Client: The target is a DUF4433 domain-containing protein from Nitrospira sp.

Target sequence: MFPEILREGIWHTTSVERFEGILASGGILPEPPIPDIDRWGTANGPSHYPYVRSIGGVSVFDFSGFDQATYEEKYPNSMWRTFVPCFCKWNESIWIELDRSAIKDSFFDGKTIIERWKEELRGNILPIIEAAHIGPIPISVFRRVYKYNKHDQEFRQIQIPCIQASKGSVAPG

Starting binder sequence: GLGYEMKNFDPDDEEQVARLHQVVRSLENPTPEEMKVKFKALLLLYDKAESEDPDDPERDAKIRSLLRELQRLANQYYAAQNQ

Here is the predicted structure of the unmutated complex.
């Protein structure tokens, strides 16, 4: 079942461990600093990792206009359920909503990404819902951040001090 | 039939599980329509494996194998849509 809280947003999903790395580095990096033997594609060699990573991008979900029944009819072999709401190897997932206007200049929508994938035919893709941001995504463009717990199946918003301070301040730097 | 069983799949029914494995084995070079059937069968087996005891080392191996096969089939299906 598609979680309604994710509808219409642009999201990056990751593990709790990798999220701690995002906070420490100040953003989401296209190539994570930790070798990703736990990423199902990377552990099986280069042909099994995300296509977006191979072009220097950060993989993001674009759920604009997403309807599960319609999507599954058009894209019957999509692996989206293995990632949403939580990747199978994780007990918890982090969902970072991105400010669409702030990332627009380096953002390539899912239609563009699947057309590029069809020309190169390498790596893995989630048709239409997997978009890309080329280059790092700084914390300054994060909007809402949720943690999903697989056991209770609940999303809980997390507060991030630097995001919280930035959004709550009206005073110049 | 197969369509009914996949719609109403019982992961605790060993005969249904065995039939899904047979479907997967029988579809070595699937047509696009057969790719949809194979993908559904693999996804049901994946859901079953994910629900198993997380401390079972066989579970992790099953999940990795199923994810690999699912992704290969998905890529094959979408690559063929331009042909």
């Amino acid at each position: 079942m598609f979680p309604e809280i994710l509808r219409e947003g642009i999201w990056h999903t990751t593990s709790v461990e990798r999220f701690e790395g995002i906070l420490a580095s100040g953003g989401i990096l296209p190539e994570p600093p930790i070798p990703d033997i736990d990423r199902w594609g990377t552990a099986n060699g280069p042909s099994h990792y995300p296509y977006v990573r191979s072009i220097g991008g950060v993989s993001v979900f674009d759920f604009s206009g997403f309807d599960q029944a319609t999507y599954e009819e058009k894209y019957p072999n999509s692996m989206w359920r293995t990632f949403v709401p939580c990747f199978c190897k994780w007990n918890e997932s982090i969902w970072i909503e991105l400010d669409r206007s702030a990332i627009k200049d380096s953002f390539f929508d899912g239609k563009t990404i699947i057309e590029r994938w069809k020309e190169e035919l390498r790596g893995n893709i989630l048709p239409i819902i997997e978009a890309a941001h080329i280059g790092p995504i700084p914390i300054s463009v994060f909007r809402r951040v949720y943690k999903y717990n697989k056991h209770d199946q609940e999303f809980r918003q997390i507060q991030i001090p630097c995001i919280q301070a930035s959004k709550g301040s009206v005073a110049p730097g | 039939g197969l369509g009914y069983e996949m719609k109403n799949f019982d992961p605790d029914d060993e005969e249904q599980v065995a039939r899904l494995h047979q479907v997967v084995r029988s579809l070595e070079n699937p047509t696009p329509e057969e790719m949809k059937v194979k993908f559904k069968a693999l996804l049901l087996l994946y859901d079953k494996a994910e629900s198993e005891d997380p401390d079972d080392p066989e579970r992790d191996a099953k999940i990795r194998s199923l994810l690999r096969e699912l992704q290969r089939l998905a890529n094959q299906y979408y690559a063929a849509q331009n042909q």

Consultant: All structures and binding changes discussed here are computed predictions, not measurements.

Client: The binder's Arg68 hydrogen-bonds to the target's Asn44 and rests against His48. How does R68A compare with the starting design?

Consultant: It outperforms it in predicted binding, so R68A is carried forward. Ala68 has no steady contact with the target. Perhaps holding a long, flexible, charged side chain there costs more than its contacts repay.

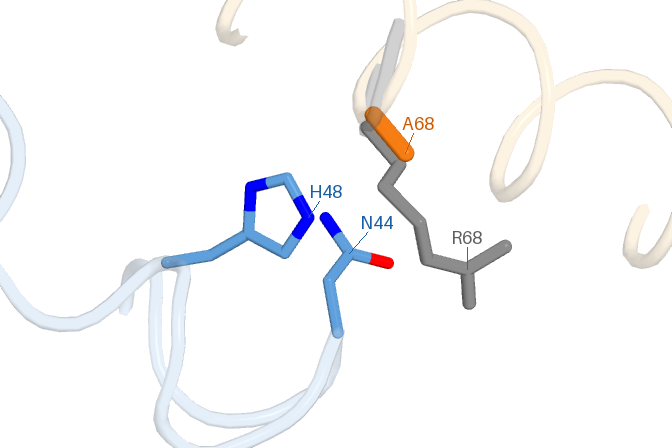
R68A beside the target's Asn44 and His48, with the old side chain gray, the new one orange and target residues blue. Throughout, dashed lines are the polar contacts of just the one model drawn; the discussion ignores those that don't recur across predictions.

Client: The binder's Asn82 lies against the target's Lys118. If we introduce N82Y, should we expect an improvement?

Consultant: No, expect a large decline, so Asn82 stays. Tyr82 still meets Lys118, and the binder's Arg64 is no longer close to the like-charged target Lys89. Neither observation explains the loss.

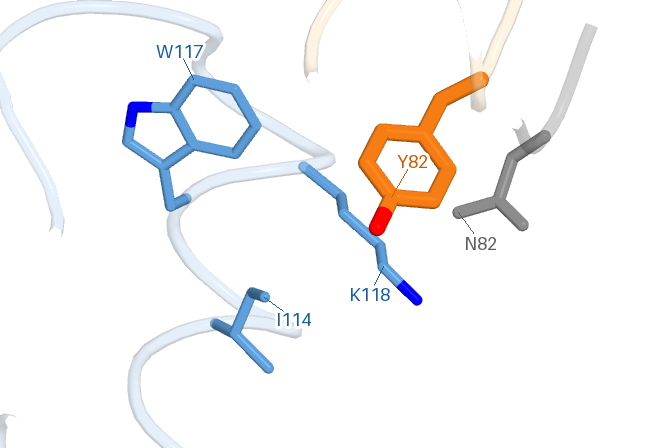
N82Y with the target's Ile114, Trp117 and Lys118.

Client: The binder's Tyr46 packs against the target's Thr82 and Cys88. Tell me whether Y46L affects binding.

Consultant: It doesn't appear to in the predictions, and we keep Tyr46. Leu46 only grazes Thr82. New contacts elsewhere may compensate: the binder's Ile63 and Leu67 reach the target's Lys89 and Cys88, respectively, and the binder's Asn82 hydrogen-bonds to target Lys118.

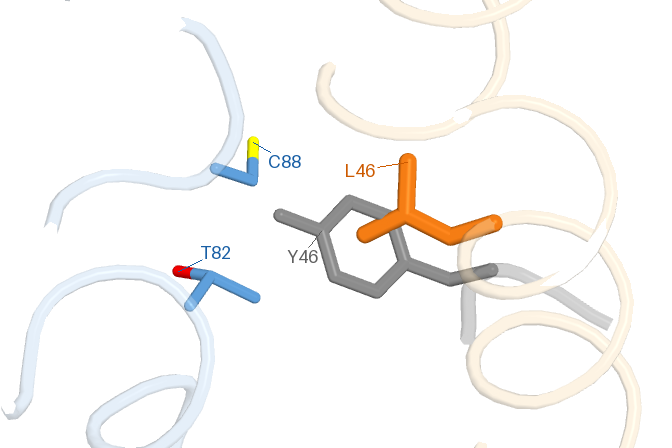
Y46L with the target's Thr82 and Cys88.

Client: In the binder's fourth helix, Leu67 sits against the target's Thr82 and Phe87. How does L67S compare with the best design so far?

Consultant: Its predicted binding falls far short, so it is dropped. Ser67 just brushes the target's Met79. A small polar side chain probably leaves this largely hydrophobic patch poorly covered.

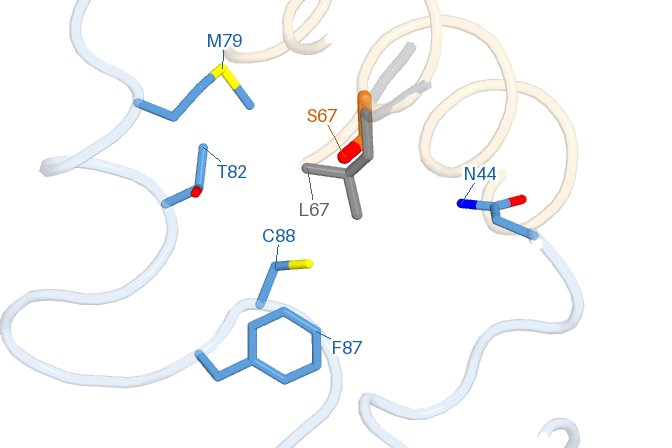
L67S with the target's Asn44, Met79, Thr82, Phe87 and Cys88.

Client: The binder's Arg59 only skims the target's Cys88. Should we expect R59F to help?

Consultant: No, expect much weaker binding, and Arg59 stays. Phe59 finds no lasting partner, while the binder's Asn75 gains packing against target Asn124. These contacts don't account for the decline, though replacing a charge with an exposed hydrophobic ring may be unfavorable.

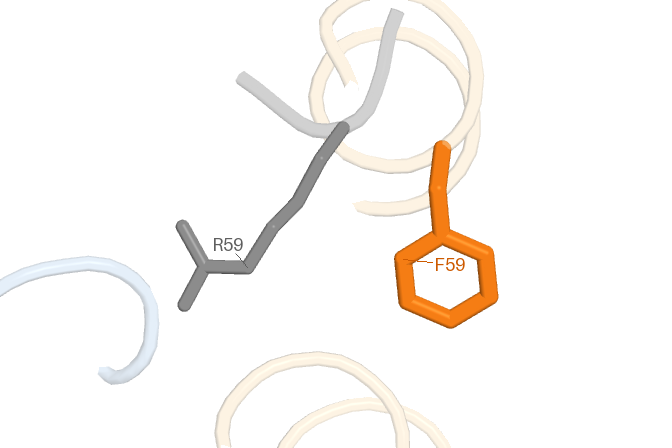
R59F, with the old binder laid onto the new pose and no target residue close enough to draw.

Client: The binder's Tyr46 touches target Thr82 and Cys88, its Ala74 touches target Asn77, and its Tyr77 touches target Pro76 and Asn77. Does Y46W+A74V+Y77W affect binding?

Consultant: It seems to: predicted binding weakens greatly, and none of these is kept. The design cannot be placed reliably on the target. Each mutation adds bulk, so crowding is plausible, but no single one can be blamed.

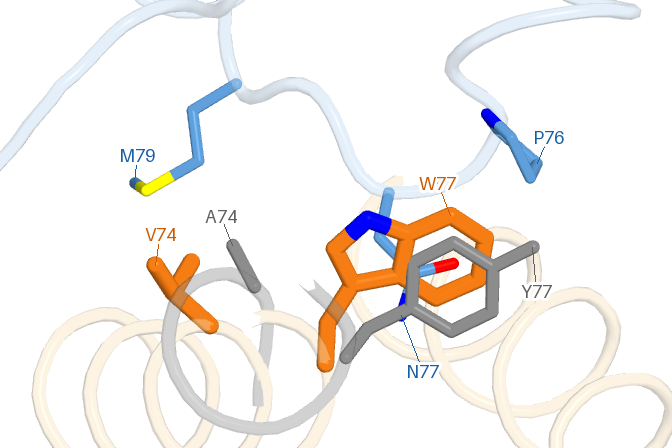
Y77W and A74V, laid onto the earlier design's pose, with the target's Pro76, Asn77 and Met79.

Client: The binder's Tyr78 hydrogen-bonds to the target backbone at Tyr75, Asn77 and Ser78, and packs against Tyr75, Asn77, Trp117 and Pro127. How does Y78F compare?

Consultant: It falls short of the best design so far in predicted binding, so Tyr78 remains. Phe78 keeps the packing and also touches target Ser78, but the hydrogen bonds vanish. That suggests the hydroxyl matters, securing the ring to the target's loop.

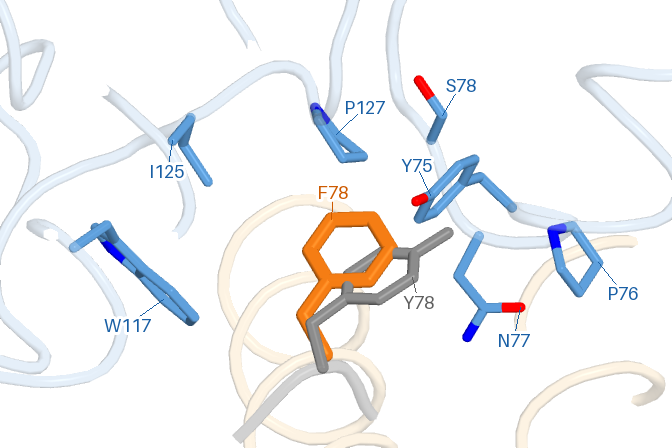
Y78F with the target's Tyr75, Pro76, Asn77, Ser78, Trp117, Ile125 and Pro127.

Client: In the binder's third helix, Phe39 lies across the target's Asn77, Ser78 and Met79. Would F39A be an improvement?

Consultant: No, expect a steep decline, and we keep Phe39. No dependable binding arrangement emerges. Alanine's methyl group probably cannot replace the ring's broad contact where the target's loop enters a helix.

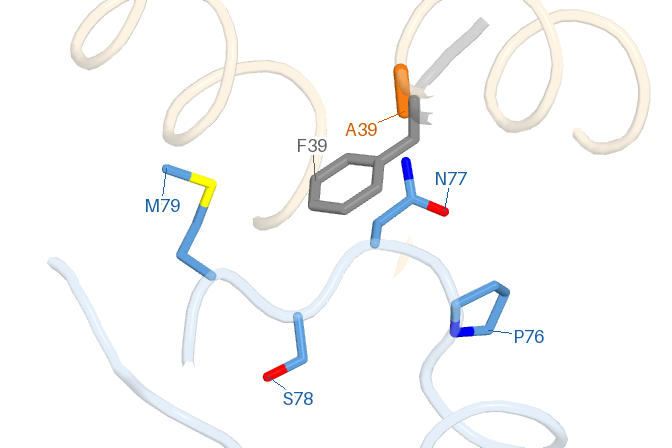
F39A with the target's Pro76, Asn77, Ser78 and Met79.

Client: Back at the binder's Leu67, which contacts target Thr82 and Phe87, tell me whether L67F affects binding.

Consultant: It seems to: predicted binding improves, and L67F joins R68A. Phe67 keeps those partners and adds the target's Met79 and Phe83, while the binder's Ile63 and Arg64 settle against target Trp40. Together with the serine result, this suggests a hydrophobic patch that rewards fuller coverage.

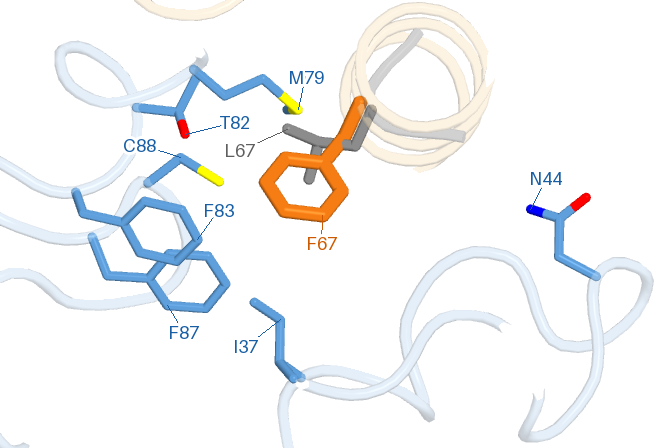
L67F with the target's Ile37, Asn44, Met79, Thr82, Phe83, Phe87 and Cys88.

Client: The binder's Tyr46 meets target Thr82 and Cys88, its Leu70 meets target Met79, and its Tyr78 bonds to the target's loop backbone. How does Y46F+L70K+Y78I compare?

Consultant: It is predicted to bind far more weakly than the best design so far and is set aside. Phe46 retains only Cys88, and Lys70 still touches Met79. Ile78 packs against the target's Ile114, Trp117 and Pro127 without hydrogen bonds. The binder's Leu43 and Asp47 lose their packing and salt bridge with target Arg81, and its Phe39 loses target Ser78. Lost bonds and a charge beside methionine could both hurt, but this design cannot separate them.

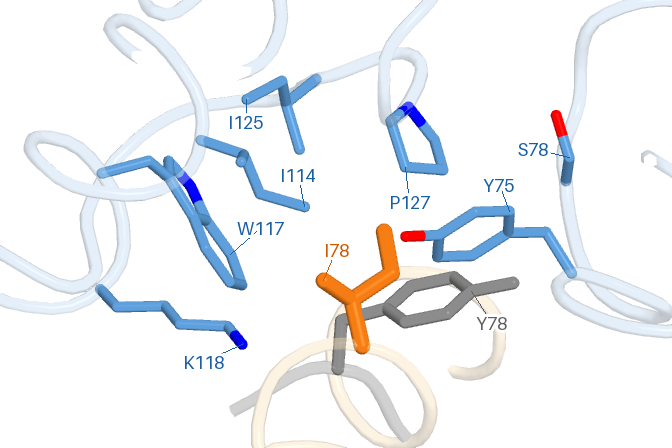
Y78I with the target's Tyr75, Ser78, Ile114, Trp117, Lys118, Ile125 and Pro127.

Client: The binder's Phe39 covers target Asn77, Ser78 and Met79. Its Glu50 touches target Cys88 and forms a salt bridge with Lys150, while its Arg72 has no steady partner. Should we expect F39Y+E50Q+R72Q to improve things?

Consultant: No, expect a large decline, so all are discarded. The binder's placement becomes uncertain. The added hydroxyl might fit poorly, and neutral glutamine cannot form a salt bridge, but the cause remains unresolved.

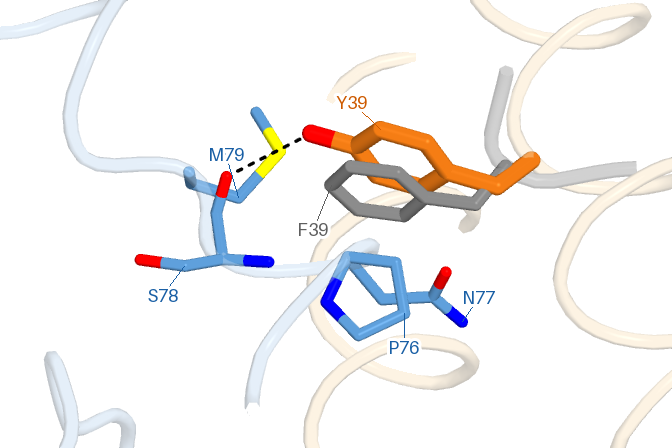
F39Y with the target's Pro76, Asn77, Ser78 and Met79.

Client: Take the binder's Tyr46 again, against target Thr82 and Cys88. Does Y46F alone affect binding?

Consultant: It seems to: predicted binding weakens, so it is not adopted here. Phe46 keeps both partners, and the binder's Phe67 gains target Cys88. However, the binder's Glu50 loses Cys88, and its Met35 and Tyr78 lose hydrogen bonds to target Asn77 and Tyr75, respectively. Since leucine is tolerated in an earlier design, a subtle shift in seating seems likelier than a need for the hydroxyl.

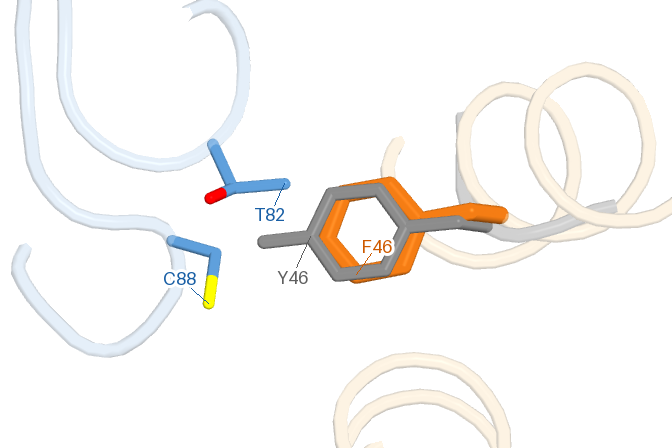
Y46F with the target's Thr82 and Cys88.

Client: The binder's Tyr78 combines bonds to the target's loop backbone with packing against Trp117 and Pro127. How does Y78I alone compare with the best design so far?

Consultant: It falls short in predicted binding, and Tyr78 stays. Ile78 touches the target's Ile114, Trp117 and Pro127 but leaves the loop around Asn77. As with phenylalanine, hydrophobic packing apparently cannot replace the hydrogen bonds.

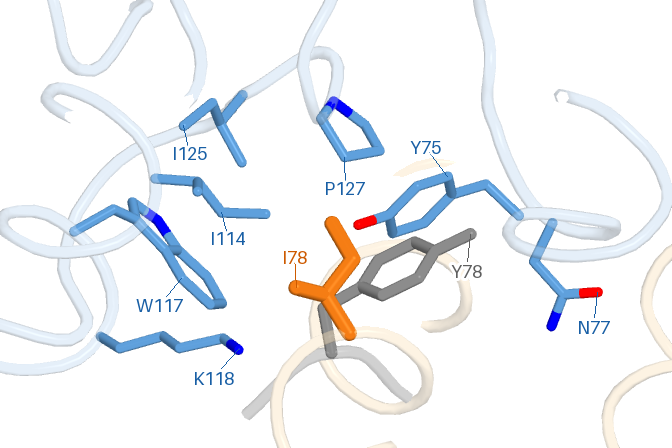
Y78I with the target's Tyr75, Asn77, Ile114, Trp117, Lys118, Ile125 and Pro127.

Client: The binder's Tyr46 touches target Thr82 and Cys88, its Ala74 touches target Asn77, and its Asn82 touches target Lys118. If we introduce Y46F+A74S+N82W, should we expect an improvement?

Consultant: Yes, an improvement is expected, and all three are carried forward. Phe46 keeps its partners, Ser74 hydrogen-bonds to the backbone of target Asn77, and Trp82 spreads over the target's Tyr75, Ile114, Trp117, Lys118 and Pro127. The binder's Phe67 also gains target Cys88. Because Y46F alone is unfavorable, the gain probably involves the new hydrogen bond, the broader packing or both, though neither is isolated. Tyrosine at binder position 82 reaches only Lys118, so an aromatic ring as such seems insufficient.

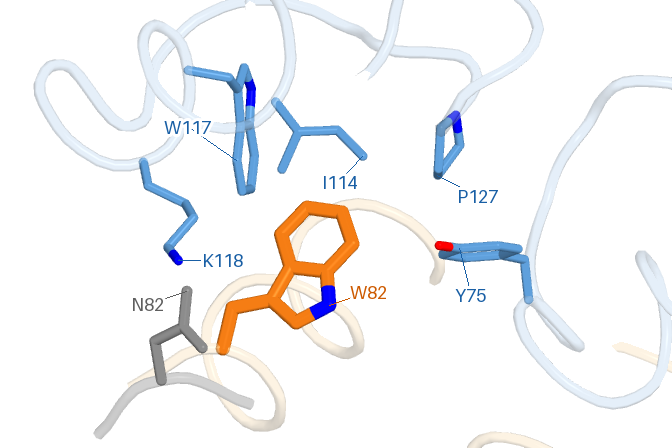
N82W with the target's Tyr75, Ile114, Trp117, Lys118 and Pro127.

Client: The binder's Phe39 still rests on target Asn77, Ser78 and Met79. Tell me whether F39I affects binding.

Consultant: It seems to: predicted binding weakens sharply, so Phe39 stays. As with alanine, no reliable placement is found. Isoleucine is hydrophobic but branched, suggesting that this site needs the flat shape and reach of phenylalanine.

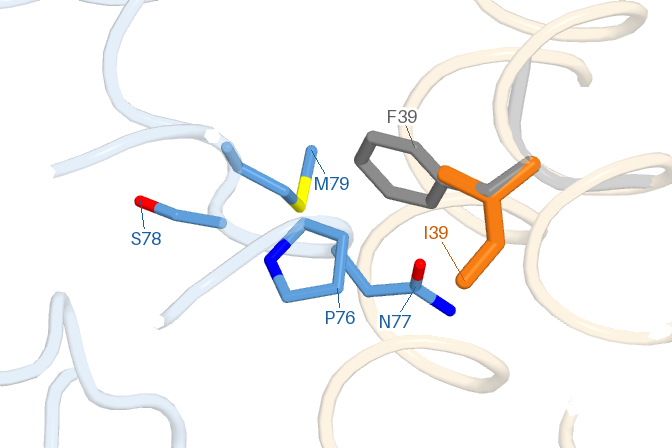
F39I, laid onto the earlier design's pose, with the target's Pro76, Asn77, Ser78 and Met79.

Client: Which design is best overall?

Consultant: The one carrying Y46F+L67F+R68A+A74S+N82W. It is predicted to bind far better than the starting design, with a confidently modelled interface.

Its sequence is: GLGYEMKNFDPDDEEQVARLHQVVRSLENPTPEEMKVKFKALLLLFDKAESEDPDDPERDAKIRSLFAELQRLSNQYYAAQWQ

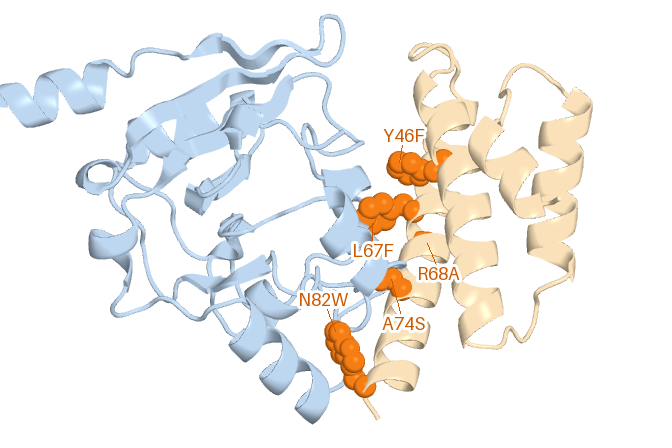
The final complex, with the target pale blue, the binder pale orange and side chains that differ from the start as orange spheres.

Client: What does this target want from a binder?

Consultant: The predictions favor an interface carried by the binder's third and fourth helices. They favor Phe39 across the target's Asn77 to Met79, and a large hydrophobic residue, Phe67, against target Met79, Thr82, Phe83 and Phe87. At binder position 78 they favor tyrosine, which both packs and hydrogen-bonds to the target's loop backbone.

Small alanine is preferred over arginine at binder position 68. Ser74 and Trp82 are supported only in combination, alongside Phe46, which is no gain by itself. The binder's Asp47 and Glu50 keep modelled salt bridges to target Arg81 and Lys150, though neither is tested alone.

In the binder, the predictions argue against replacing Phe39, making position 67 small and polar, removing Tyr78's hydroxyl, placing phenylalanine at 59 or tyrosine at 82, and enlarging positions 46, 74 and 77 together.